The starting design was a 79-residue minibinder that laid its fourth helix against a largely helical face of the chemotaxis protein CheX from Angelakisella massiliensis.

Target sequence: MSIHQEVHCVLDRSMQDITKRFAGIQLMKDDVGLSENVCTVHTVLEGEHRAALLLHADMALLVRLAQNVMKQETVTSQDIEDVATEYFNVLCGRVAAGFFQIAHIPSRFQTPRFRPGKFIPESKSSCRHILTYNSEKDGSMQLICVGLPPNEEKNSIMPC

Starting binder: SDERFREILLELAKQFPGDFSFALRKLAEEGNQRSFIRYASQNFSDAAIRMIIKMLKRDFGDDPEVQRLIKILERRVER

The predicted pose of the binder on its target:
């Protein structure tokens, strides 16, 4: 199995497992696109290899996540942001552990950020993983992992 | 009391996924509020702390010791 395929598998297993364990939502891999009302949670993986990790999610699915986690039908905008951010934080931890198993290089994520709309960092790397998921009733999510250049000294990019 | 606080942490642990639930159960074994506040301040995100505050208010909002804990946690996540 190639490094690219191993990274893809780590991302996919992490996404499926954490979404089910954290919020009780079963995802299906699907190419159905995102709606018009999307939010992003994102971070940067720091270490010997740098990468951006981003989750684009339909607002409807984030509302469902928040309802499930908080066990409330009514949730505030702050609840949605908080749940989405912590869900992503847990997902990132699983991803970092999986990447360590592949490459044996320690890495850490910056604090996640939540923003309305779609958000993709500028990157010159062709190394990219895009995984799109659907919850049958609640909308779609898209997980993106993109290699980033090092801060100054060289163009090291997350192995793909 | 420490016994009451332990019960509260164990109840919160039921609400969260694996590794986070496990951390809460371990903190419950230590059994005191000061250890929890120190650990949470060093290890939990603001989002996680706000979620905990919401659940404490919902499930234990009548308890004066919990009200005090909530105020401490709120100060941790304020601007």
């Amino acid at each position: 199995m190639s490094i690219h395929q191993e990274v893809h598998c780590v991302l996919d297993r992490s996404m499926q497992d954490i979404t089910k364990r954290f919020a009780g939502i079963q995802l299906m891999k699907d190419d159905v696109g995102l709606s018009e009302n999307v939010c992003t949670v994102h971070t940067v993986l720091e270490g010997e290899h740098r990468a951006a990790l981003l989750l684009h999610a339909d607002m409807a699915l984030l509302v469902r996540l928040a309802q499930n986690v908080m066990k409330q039908e009514t949730v505030t905008s702050q609840d949605i942001e908080d749940v989405a951010t912590e869900y992503f934080n847990v997902l990132c931890g699983r991803v970092a552990a999986g990447f360590f198993q592949i490459a044996h290089i320690p890495s850490r994520f910056q604090t996640p950020r939540f923003r309305p709309g779609k958000f993709i960092p500028e990157s010159k790397s062709s190394c990219r993983h895009i995984l799109t998921y659907n919850s049958e009733k609640d909308g779609s999510m898209q997980l993106i992992c993109v290699g980033l250049p090092p801060n100054e000294e060289k163009n090291s990019i997350m192995p793909c | 009391s420490d016994e009451r606080f332990r019960e509260i942490l164990l109840e919160l642990a039921k609400q969260f996924p694996g590794d986070f639930s496990f951390a809460l159960r371990k903190l419950a074994e230590e059994g005191n509020q000061r250890s929890f506040i120190r650990y949470a301040s060093q290890n939990f995100s603001d989002a996680a702390i706000r979620m905990i505050i919401k659940m404490l208010k919902r499930d234990f909002g009548d308890d004066p010791e919990v009200q005090r804990l909530i105020k401490i946690l709120e100060r941790r996540v304020e601007r």

All structures and outcomes here were computed, and none came from an assay.

On that helix, the binder's R50 and K54 formed salt bridges with target D82 and D79. Its A47, A48 and M51 covered target D82, V83, T85 and E86, while M55 lay on target V69 and M70, and R58 hydrogen-bonded to the M70 backbone. Elsewhere, the binder's Q15, P17 and S45 met target K71, F22 and E86, respectively. This design was the first incumbent, the best so far against which a mutant was judged.

## Mutant 1

There was reason to expect that A47N+A48V+K54H made binding weaker. The mutant could not be placed reliably on CheX. Histidine is short and mostly neutral, so it may have forfeited K54's salt bridge to target D79, though either alanine change could have contributed.

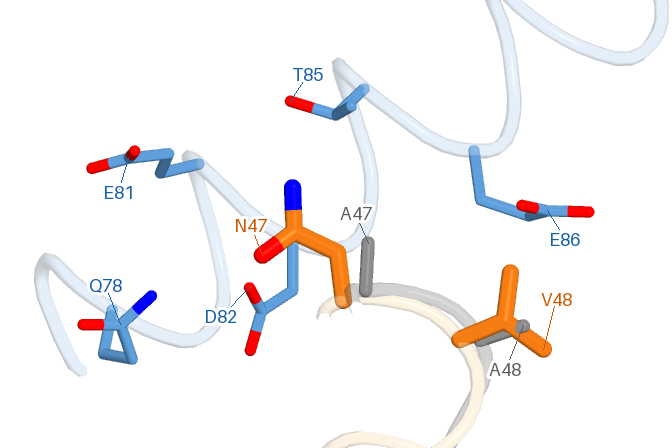
A47N+A48V overlaid on the incumbent's pose near target D82, T85 and E86, with old side chains gray, new ones orange and target residues blue. These views use one predicted model apiece and draw its polar contacts as dashes; only those that persist from model to model count as bonds in the text.

## Mutant 2

What A47R+M55Y+R58E produced was weaker predicted binding. No trustworthy pose emerged. Arginine and tyrosine added bulk at packed positions, and glutamate could not donate the hydrogen bond that R58 had given the backbone of target M70.

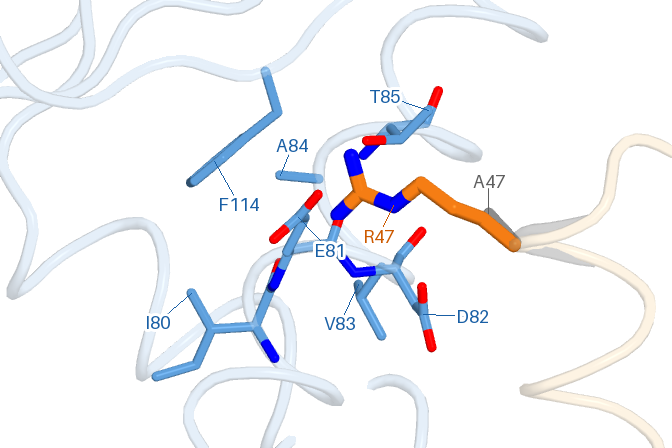
A47R overlaid on the incumbent's pose near target E81, D82 and T85.

## Mutant 3

The complex bearing Q15F+A48L+R50K was predicted to be looser than the incumbent's. Its geometry was uncertain. Phenylalanine could not keep Q15's hydrogen bond to target K71, and lysine, though still positive, may have paired with target D82 less well than arginine.

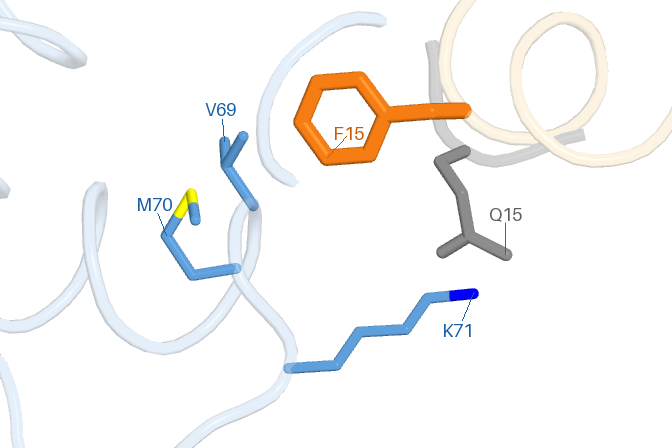
Q15F overlaid on the incumbent's pose beside target V69, M70 and K71.

## Mutant 4

With Q15L+A47S+M55R, predicted affinity improved, making this the incumbent. S47 kept alanine's packing on target D82 and T85 and added a hydrogen bond to D82, as suits a small hydroxyl beside a carboxylate. R55 traded methionine's packing for a hydrogen bond to the backbone of target M70, against which the binder's M51 now settled. Together these apparently outweighed L15's loss of the hydrogen bond to target K71.

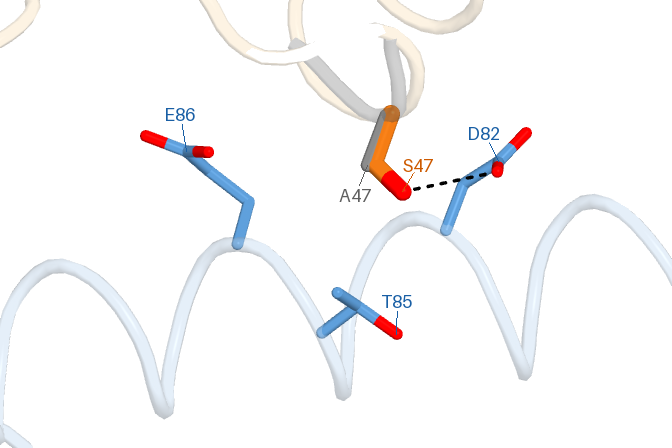
A47S beside target D82, T85 and E86.

## Mutant 5

L15E+A48Y+R50H rendered the binder far less potent in the prediction, with no dependable pose. Losing R50's salt bridge to target D82 while adding negative charge near an acidic face was a plausible cause.

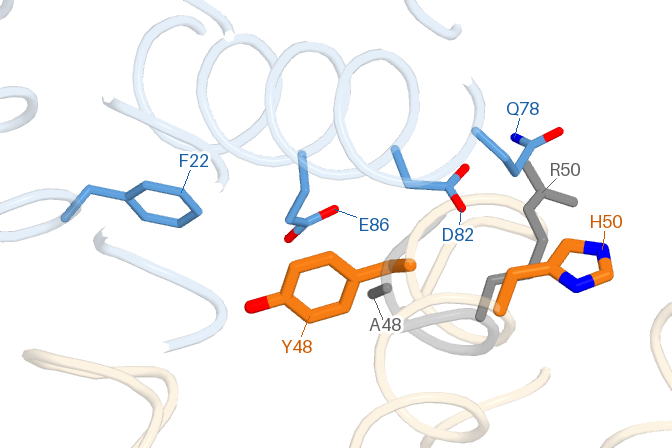
R50H+A48Y overlaid on the incumbent's pose near target Q78, D82 and E86.

## Mutant 6

A48H+M51Y was predicted to leave the binder much less able to bind. M51 had nestled among target M70, D82, V83 and E86, where a rigid tyrosine ring may not have fitted. Without a credible pose, that remained a guess.

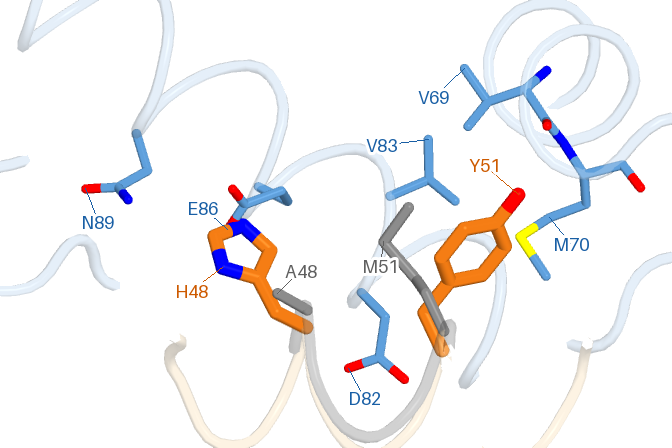
M51Y+A48H overlaid on the incumbent's pose among target M70, V83 and E86.

## Mutant 7

There was reason to expect much stronger binding from P17E+F20E, and both changes were kept. Proline had only rested on target F22, whereas E17 retained that contact and added packing and a salt bridge with target R21. E20 looked less helpful, putting a like charge near target E86, which phenylalanine had merely grazed. The binder's F16 now packed against E86, while its S45 and A48 lost their hold there. The new salt bridge was the likeliest benefit, though neither change was tried alone.

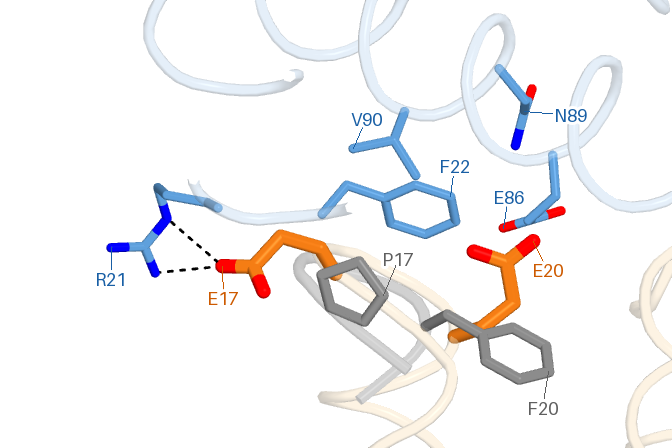
P17E+F20E near target R21, F22 and E86, with the old binder overlaid on the new pose.

## Mutant 8

What A48F+M51I produced in the model was far weaker binding. F48 packed against target E86, which alanine had scarcely reached, and I51 kept methionine's partners. The binder's E17 and K54 lost packing on target F22 and D79, but its S45 and R55 gained contacts with E86 and M70. These exchanges did not explain so large a drop.

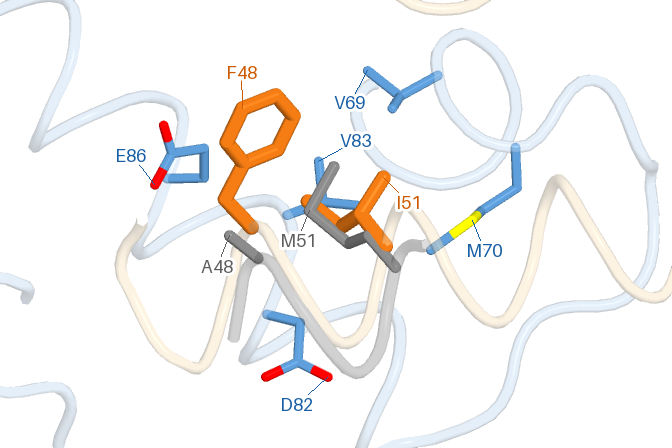
M51I+A48F against target M70, D82, V83 and E86.

## Mutant 9

The complex bearing K14R+K54R+R58N+D59E was predicted to be tighter, and this mutant became the incumbent. R54 preserved the salt bridge to target D79, while N58 gave up backbone hydrogen bonds but stayed against target Q72. R14 only brushed target R21, and E59 made no lasting contact.

The gain may have been indirect. The binder's E17 added a salt bridge to target R94, L15 took over its packing on F22, and S45 regained its hydrogen bond to E86, although S47 and R55 lost theirs to target D82 and M70.

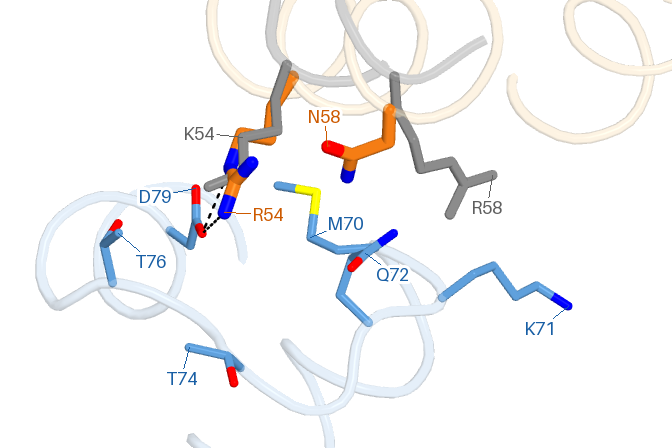
K54R+R58N near target M70, Q72 and D79.

## Mutant 10

With L15I+E17K+E20D+R50I, computed affinity worsened sharply, and the binder found no convincing placement. Lysine reversed the charge that had paired with target R21 and R94, and isoleucine removed the partner of target D82, probably undoing both charged anchors at once.

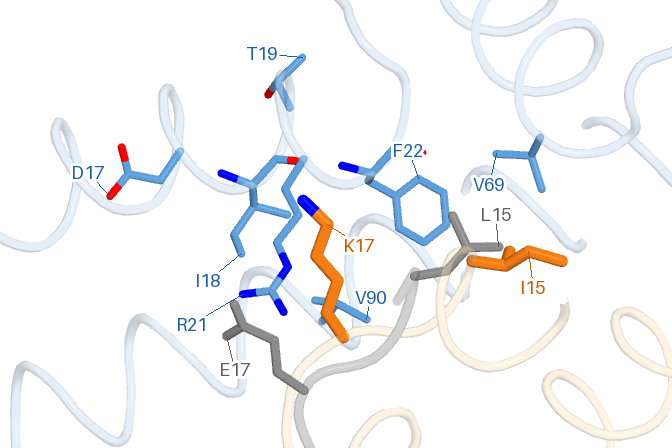
E17K+L15I overlaid on the incumbent's pose near target I18, R21 and F22.

## Mutant 11

L10I+D19P+A48F made for a far less potent binder in the model. F48 lay on target E86 as alanine had, I10 stayed off the interface, and P19 just reached target V90. The binder's L15 and F16 lost their packing, and E17 its salt bridge to target R21. Proline may have distorted that neighboring stretch.

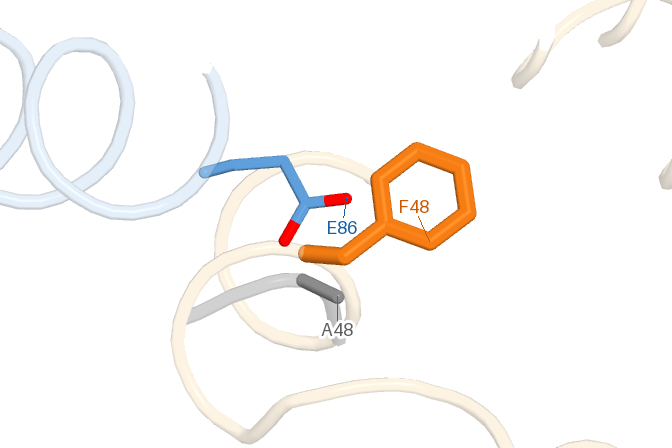
A48F beside target E86.

## Mutant 12

S35G+A48F+M51I was predicted to leave the binder better able to bind, and all three changes were carried forward. F48 remained on target E86. I51 kept target M70, V83 and E86, exchanging F22 and V69 for D82. The binder's F16 gained target V90, and S47 switched its hydrogen bond from E86 to D82.

A48F+M51I had fared badly in mutant 8, so context evidently mattered, through either G35 or the changes inherited from mutant 9. Position 35 had no stable target contact before or after, and the contacts did not settle which.

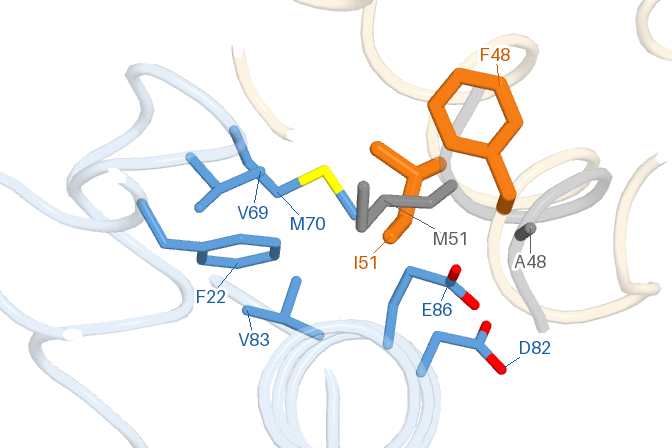
M51I+A48F among target F22, M70, V83 and E86.

## Mutant 13

There was reason to expect far weaker binding from L15M+R50D+R55E. No reliable pose resulted. Aspartate would have faced target D82 with a like charge, and glutamate could not replace R55's hydrogen bond to the backbone of target V69.

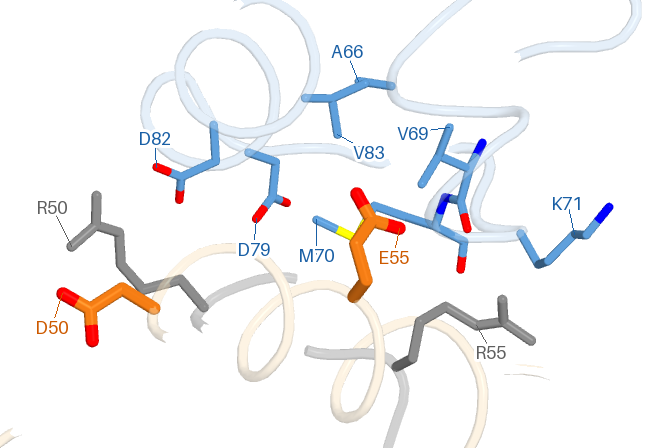
R55E+R50D overlaid on the incumbent's pose near target V69, M70 and D82.

## Mutant 14

What L15K+S47L produced was much weaker predicted binding, with the pose left unresolved. Lysine put a charge where leucine had covered target F22, and L47 replaced a hydroxyl bonded to target D82 with greasy bulk. Either could have been responsible.

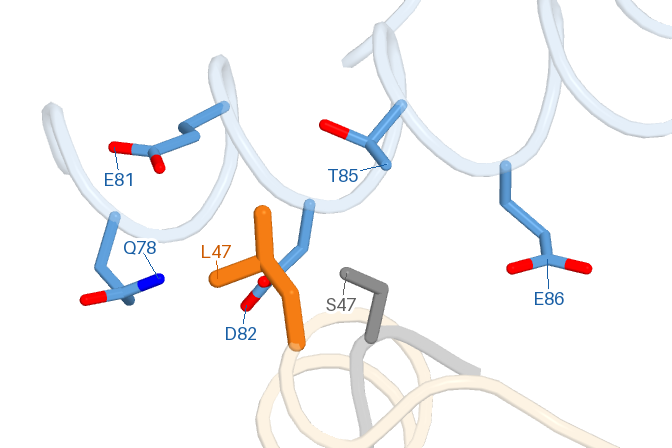
S47L overlaid on the incumbent's pose near target D82, T85 and E86.

## Mutant 15

The complex bearing E11D+L15V+F16H was predicted to be about as tight as the incumbent's, so the incumbent stayed. V15 still covered target F22, and D11 still only skimmed target K71. H16 kept the ring packing on target E86 and V90, and hydrogen-bonded to E86 instead of R21. Gains and losses elsewhere apparently balanced.

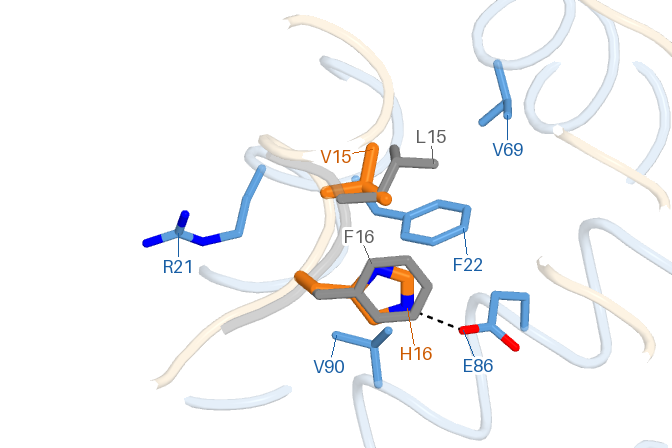
F16H+L15V near target R21, F22, E86 and V90.

## Mutant 16

With F48Y+R55I, modelled affinity worsened. Tyrosine sat on target E86 as phenylalanine had. I55 retained target M70 but lost arginine's packing on K71 and its hydrogen bond to the V69 backbone. That seemed the likelier cost, despite a new salt bridge from the binder's E11 to target K71.

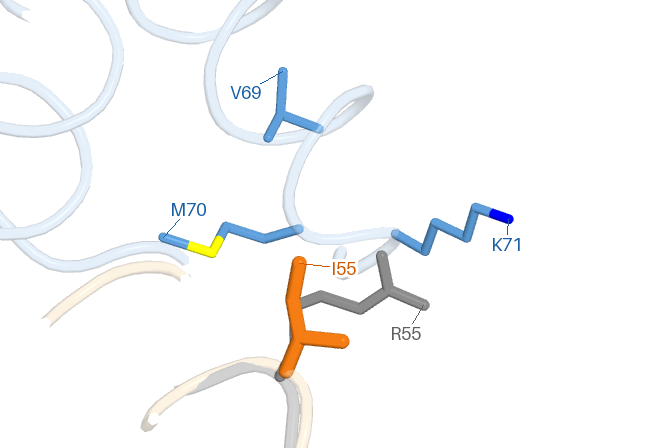
R55I beside target V69, M70 and K71.

## Mutant 17

S47R+F48H+R55W rendered the binder much less potent by prediction, and its position was uncertain. Arginine might seem to suit target D82, but was perhaps too large for serine's place. Tryptophan may also have been unable to mimic R55's reach to the backbone of target V69.

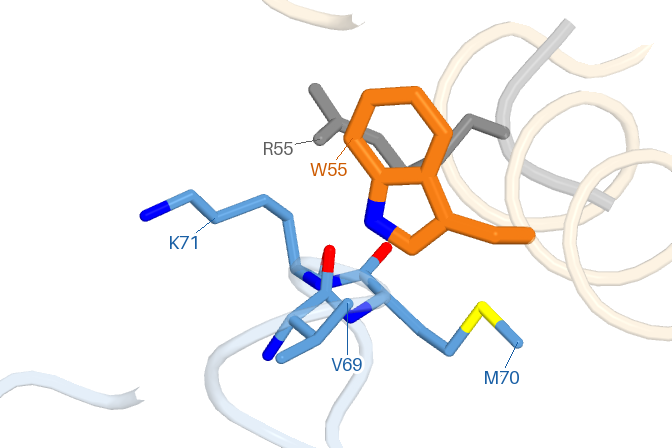
R55W overlaid on the incumbent's pose beside target V69, M70 and K71.

## Mutant 18

E17K+S21P was expected to leave the binder less able to bind. E17 had bridged target R21 and R94, whereas K17 held no stable contact, consistent with charge repulsion. The binder's R14 and F16 also lost their backbone hydrogen bonds to target R21, although its E11 and L15 gained contacts. The binder's P21 stayed off the interface but could have disturbed its own helix.

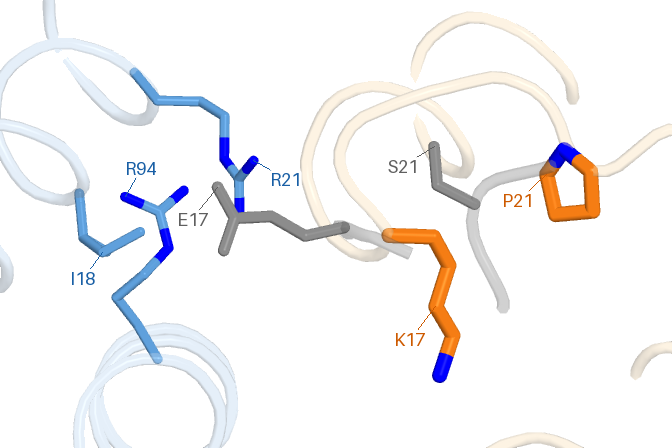
E17K+S21P with target I18, R21 and R94.

## Mutant 19

There was reason to expect that F48N+R50H+R55M made binding far weaker. The complex could not be modelled with confidence. The changes removed the ring on target E86 and the arginines bonded to target D82 and V69, presumably loosening much of helix 4.

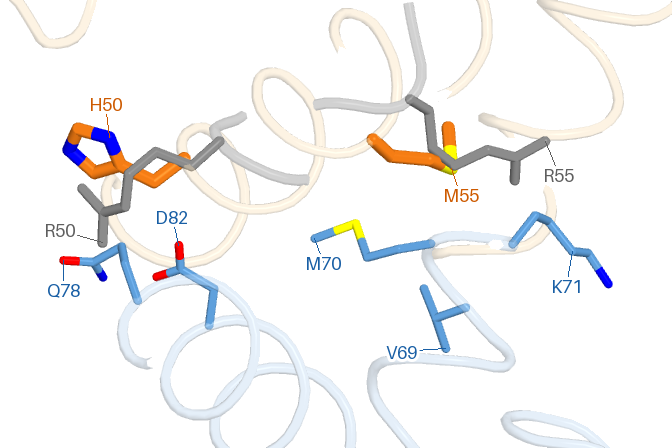
R50H+R55M overlaid on the incumbent's pose near target V69, M70, Q78 and D82.

## The best design and what CheX favored

Mutant 12 was the best overall, with a confidently modelled interface and far better predicted binding than the start. It carried K14R+Q15L+P17E+F20E+S35G+A47S+A48F+M51I+K54R+M55R+R58N+D59E.

Final binder: SDERFREILLELARLFEGDESFALRKLAEEGNQRGFIRYASQNFSDSFIRIIIRRLKNEFGDDPEVQRLIKILERRVER

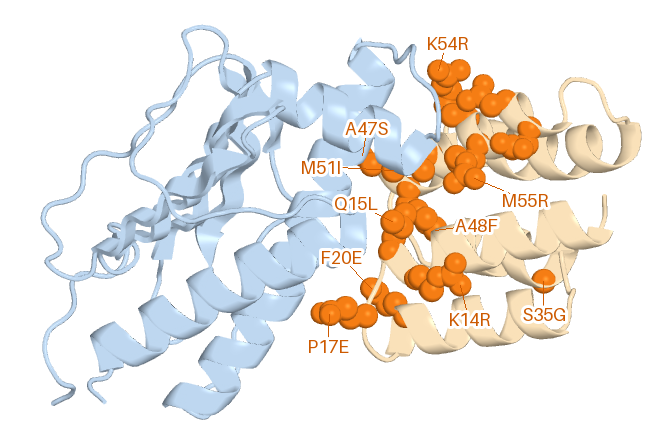
The final complex, with CheX pale blue, the binder pale orange and side chains that differ from the start as orange spheres.

The predictions favored a binder that matched two oppositely charged patches, though changes always came in groups, so each preference was an inference. Target D82 and D79 called for positive residues on helix 4: arginine at 50, and arginine or lysine at 54. Target R21 and R94 called for glutamate at binder position 17, supported by an aliphatic residue at 15 on target F22 and a ring at 16 over target E86 and V90.

Along helix 4, the models preferred a small residue such as serine at 47, methionine or isoleucine at 51 against target M70 and V83, and arginine at 55 to reach the target backbone. Position 48 accepted alanine or, depending on context, phenylalanine. They argued against replacing R50, putting lysine at 17, enlarging 47 beyond serine, placing aromatics at 51 or 55, and introducing proline into helix 2, since every mutant with such a change was predicted to bind worse.